Client: The target is an OmpA family protein from Roseobacteraceae.

Target sequence: MRKLSPEPAFSKQAAPLRTMAEEQGYFVRFAFNSDQLTEEYSAHLDRLAQVLGSVALQSSCLKLVGHTDSVGGLAYNLKLSEKRASQVAAYLVAKGGLLPARLSTEARGETVGLPGVPGAHPLNRRVEILAKSQTGDGC

Starting minibinder: SKIPEEIEKLLKNFDKEDAFESAMDIIEKVIELMDKNPDNDEKERQKIIEKLIKALPEIQKNNGSYPPPEFSLQFFLSLLSFSQ

Consultant: All structures and binding effects here are computed predictions, not measurements.

Client: The first round is F75R. The binder's F75, in helix 4, rests against the target's Y26, L62, I129, L130 and A131. Would the variant be preferred over the starting design, our initial reference?

Consultant: No, the reference is predicted to bind better. The pose shifts, and R75 lies against the target's A21 and Q24 instead. That largely hydrophobic strand surface probably suits an aromatic ring better than a charged side chain.

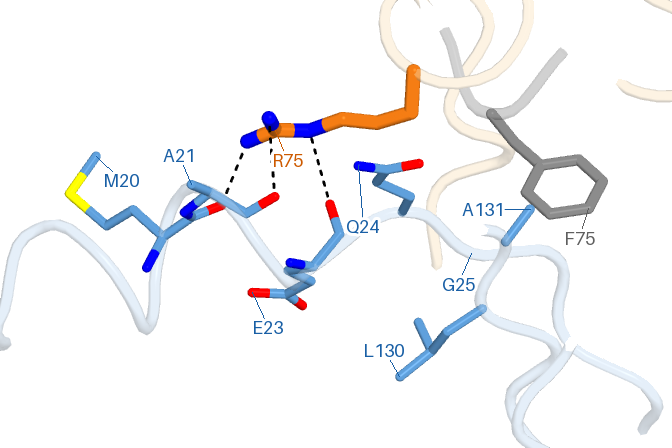
F75R near target M20, A21, E23, Q24, G25, L130 and A131, with the old side chain gray, the new one orange and target residues blue. The close-ups each come from a single predicted structure, whose polar contacts are dashed; the discussion ignores those that don't recur across predictions.

Client: The binder's L80, also in helix 4, touches the target's L57. Does L80G tend to improve or spoil binding?

Consultant: It is predicted to spoil it badly. G80 makes no lasting target contact, and the binder's I31 loses the target's V51. Glycine likely costs both hydrophobic contact and helix stability.

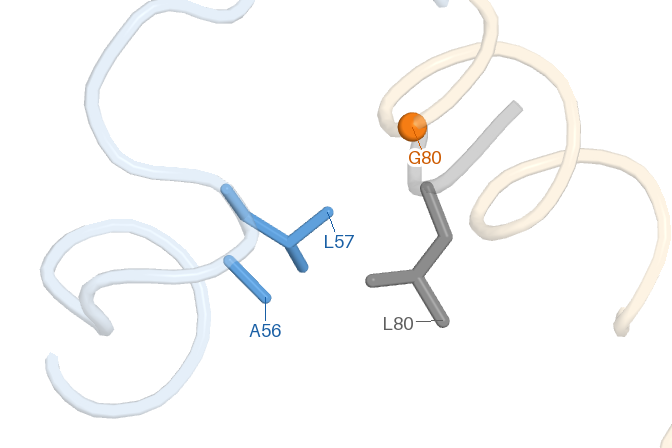
L80G with target A56 and L57.

Client: In the same helix, L77 only grazes the target's M20. Does L77S bind more tightly than the reference?

Consultant: No, predicted binding is weaker. S77 has no stable target contact, and nearby contacts rearrange: the binder's I27 replaces I31 against the target's V51. With so little direct contact to lose, the leucine may matter mainly for supporting the binder's fold.

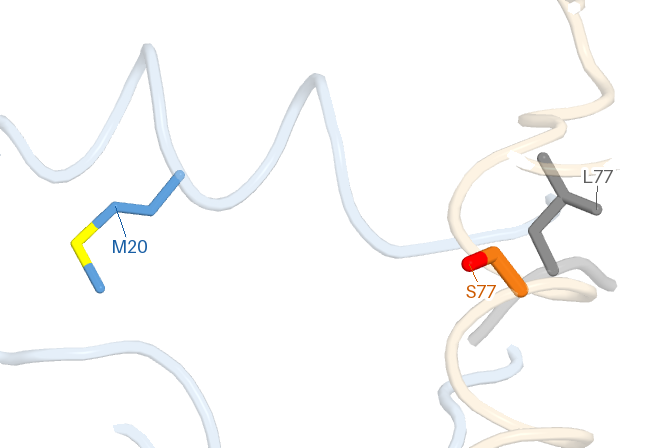
L77S with target M20.

Client: Back to L80 and its contact with the target's L57. Would L80F be preferred?

Consultant: No, neither is predicted to bind better, so L80 stays. F80 still meets L57, though the pose shifts and the binder's I31 loses the target's V51 and L57. Taken with the glycine result, this suggests that position 80 needs hydrophobic bulk but is flexible about shape.

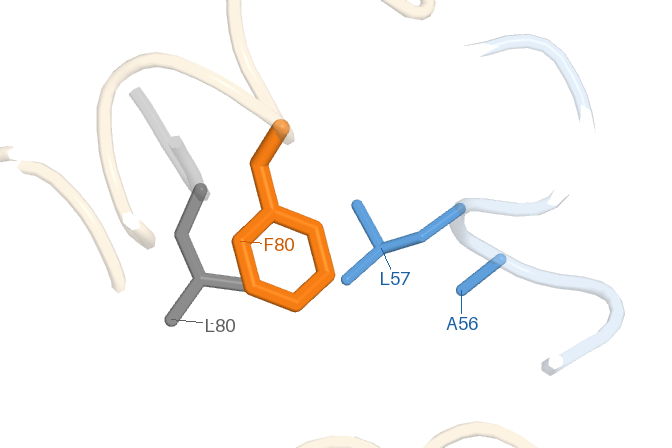
L80F with target A56 and L57.

Client: The binder's I31, in helix 2, sits against the target's V51, S54 and L57. Does I31Q help or hurt?

Consultant: It is expected to hurt binding. Q31 hydrogen-bonds to S54 but gives up V51 and L57. The polar contact apparently does not repay the lost hydrophobic ones.

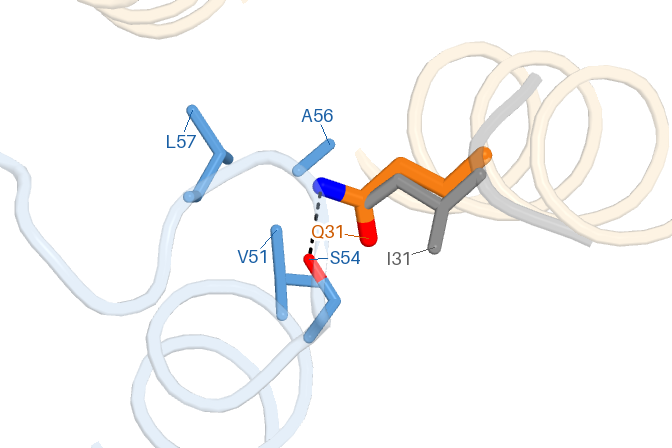
I31Q with target V51, S54, A56 and L57.

Client: R45, in the binder's helix 3, has no steady contact with the target. Does R45K bind more tightly?

Consultant: No, computed binding is essentially unchanged. K45 does not engage the target either and keeps the positive charge, which probably explains the indifference.

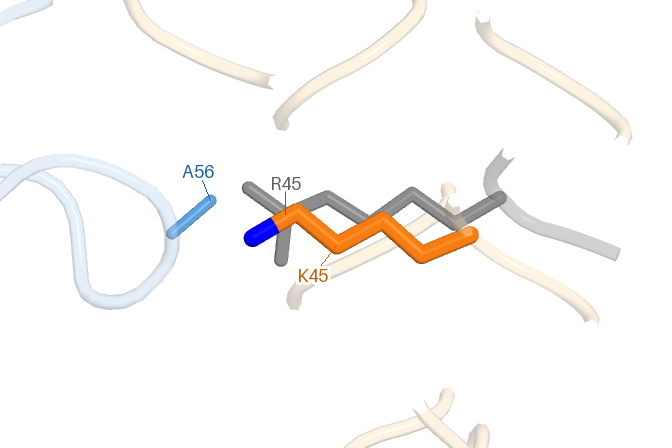
R45K with target A56.

Client: The binder's E21, in helix 2, forms a salt bridge with the target's R47. Would E21R be preferred over the reference?

Consultant: No, the predictions favor neither. The bridge is gone, and R21 only brushes R47. The binder's D25 and E28 also pair with that arginine, so they may make this one acid dispensable.

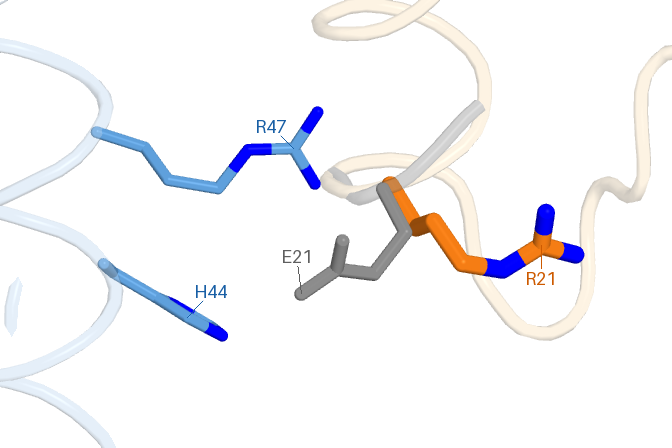
E21R with target H44 and R47.

Client: L79, in the binder's helix 4, contacts the target's A131. Does L79W tend to improve or spoil binding?

Consultant: It tends to spoil it in the predictions. W79 reaches the target's L52, S60 and L62 as well as A131, but the pose shifts. The binder's F75 loses target L62, its F82 loses A131, and its I31 loses L57. The large ring seems to gain contacts by displacing its neighbors.

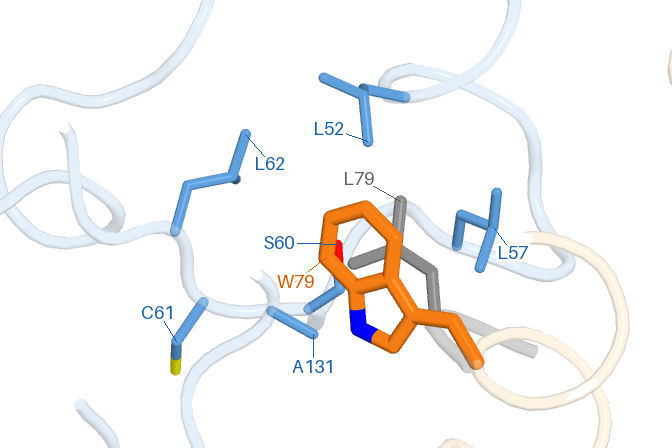
L79W with target L52, L57, S60, C61, L62 and A131.

Client: The binder's I53, in helix 3, touches the target's M20. Is binding tighter with I53L?

Consultant: No, it is predicted to stay about the same. L53 does not hold on to M20, which suggests that this contact contributes little.

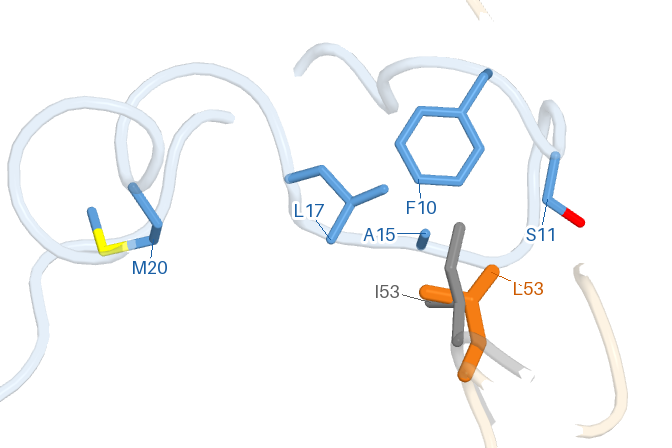
I53L with target F10, S11, A15, L17 and M20.

Client: Would I53V, a smaller replacement for that isoleucine beside the target's M20, be preferred?

Consultant: No, neither has a predicted advantage. V53 also lacks a steady target contact. Both substitutions fit the idea that M20 is peripheral to the site, and I53 stays.

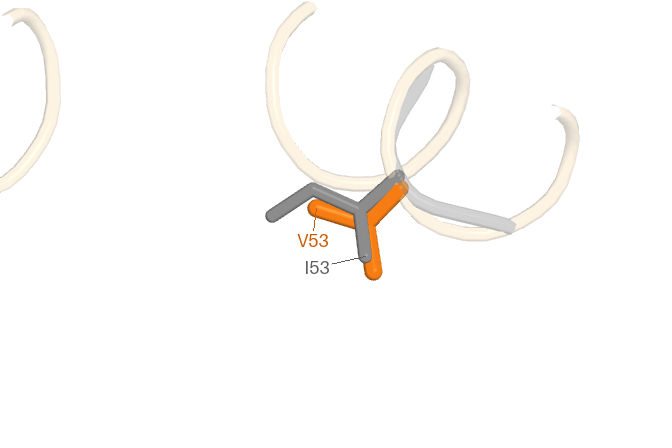
I53V, with the old binder laid onto the new pose and no target residue close enough to draw.

Client: The binder's M24, in helix 2, lies against the target's R47 and V51. Does M24D improve or spoil binding?

Consultant: It is predicted to spoil it. D24 forms a salt bridge with R47 but leaves V51, and the pose shifts. The binder's E21 loses its own bridge, and its F20 comes away from the target's Y26 and H44. This spot probably needs nonpolar cover more than another acid.

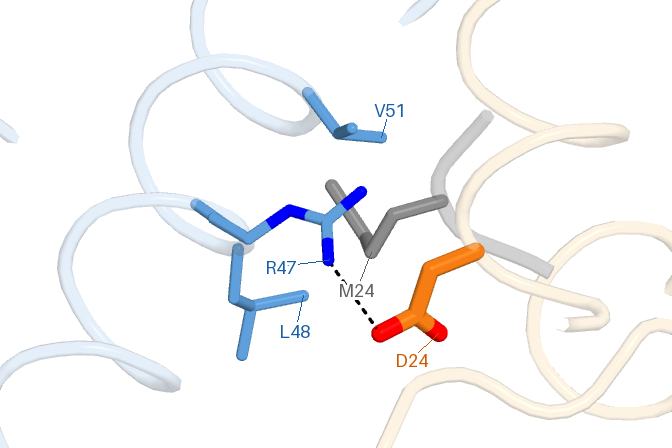
M24D with target R47, L48 and V51.

Client: F82, near the end of the binder's helix 4, rests on the target's A131, K132 and S133. Does F82A bind more tightly?

Consultant: No, modelled binding is essentially unchanged, although A82 keeps none of those contacts and the pose shifts. The ring may simply lie at the rim of the interface, where it adds little. F82 stays.

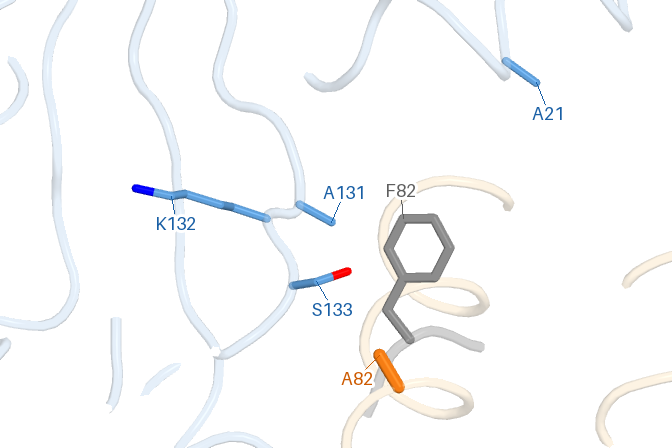
F82A with target A21, A131, K132 and S133.

Client: F71, in the binder's loop before helix 4, makes only glancing contact with the target's G25 and Y26. Would F71P be preferred?

Consultant: Yes, it is predicted to bind better and becomes the reference. P71 settles against G25. That small change in contact hardly explains the gain. Proline restricts the backbone, so it may hold the loop in a shape suited to binding.

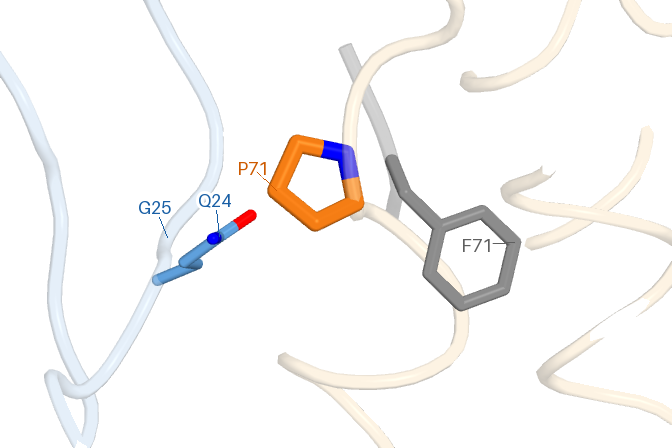
F71P with target Q24 and G25.

Client: The next round builds on F71P. The binder's F20, in helix 2, contacts the target's Y26 and H44. Does F20R help or hurt?

Consultant: It is expected to hurt binding. R20 finds no steady partner, and the pose shifts. The binder's M34 and D35 pick up the target's A56 and V55, respectively, but its E21 loses the bridge to R47 and its I31 loses V51 and S54. The phenyl ring likely anchors this end of the helix, and a positive charge near the target's R47 may be unwelcome too.

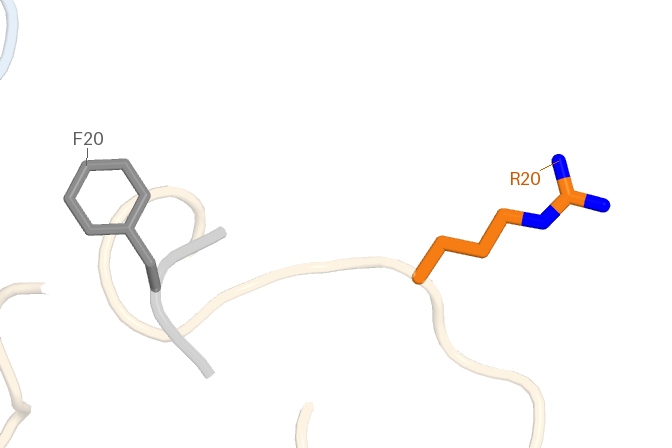
F20R, with the old binder laid onto the new pose and no target residue close enough to draw.

Client: In the current reference, the binder's M24 touches the target's R47, L48 and V51. Does M24I bind more tightly?

Consultant: Yes, tighter binding is predicted, so F71P+M24I becomes the reference. I24 keeps R47 and V51 but not L48, while the binder's M34 regains the target's A56. Unlike aspartate, isoleucine preserves the nonpolar contact, and it may fit with less loss of flexibility than methionine. The contacts alone do not settle the reason.

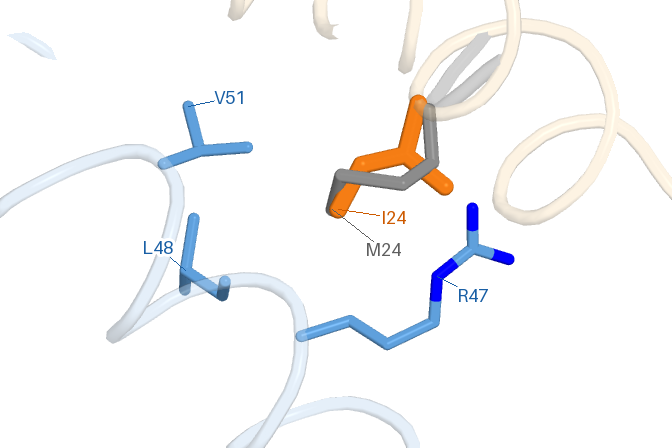
M24I with target R47, L48 and V51.

Client: The binder's S83, at the end of helix 4, now skims the target's A56, L57, S59, S60 and Q134. Would S83I be preferred over the reference?

Consultant: No, neither is predicted to bind better, so S83 stays. I83 leans on L57 and the pose shifts. The binder's I24, I27 and E28 gain contacts with the target's L48 or V51, while its M34, Y66 and F76 lose A56, H121 and L48, respectively. The gains and losses plausibly cancel.

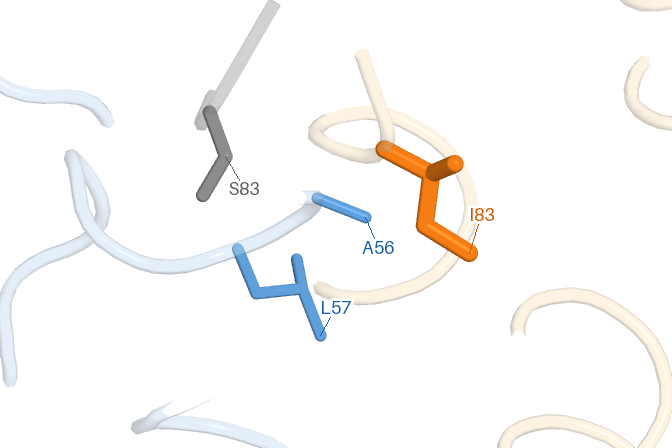
S83I with target A56 and L57, the old binder laid onto the new pose.

Client: Which design is best overall?

Consultant: The one carrying F71P+M24I. It is predicted to bind far better than the starting design, and its interface is modelled with confidence.

Final sequence: SKIPEEIEKLLKNFDKEDAFESAIDIIEKVIELMDKNPDNDEKERQKIIEKLIKALPEIQKNNGSYPPPEPSLQFFLSLLSFSQ

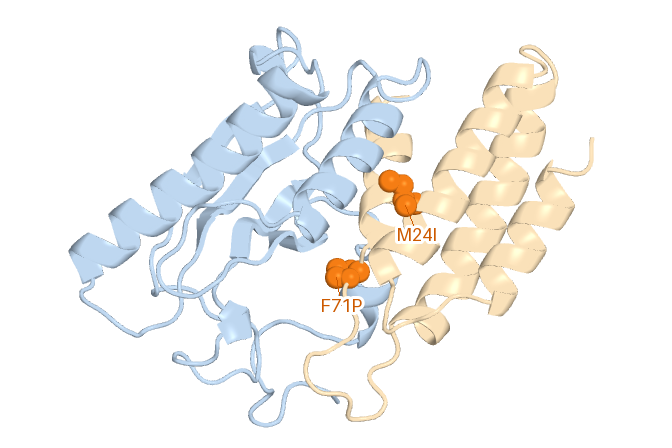
The final complex, with the target pale blue, the binder pale orange and the side chains that differ from the start as orange spheres.

Client: So what does this target want from a binder?

Consultant: The predictions favor a mostly hydrophobic face built from the binder's helices 2 and 4. On helix 4, they favor aromatic F75 against the target's Y26, L48, L62 and I129 to A131, a moderately sized L79 beside A131, and leucine or phenylalanine at position 80 against L57. The binder's F76 also covers target L48 and V51, though no round tests it.

On helix 2, they favor F20 against the target's Y26 and H44, with isoleucines at 24 and 31 around the target's V51. The binder's E21, D25 and E28 surround the target's R47, although E21 appears expendable. Proline is favored at loop position 71, and leucine over serine at 77, probably both for structural support. Binder positions 45, 53, 82 and 83 tolerate the substitutions tried, with no predicted gain.

The predictions argue against charged or polar replacements at binder positions 20, 24, 31 and 75, glycine at 80 and tryptophan at 79. In these models, a new salt bridge, hydrogen bond or larger contact surface does not make up for disturbing the hydrophobic fit.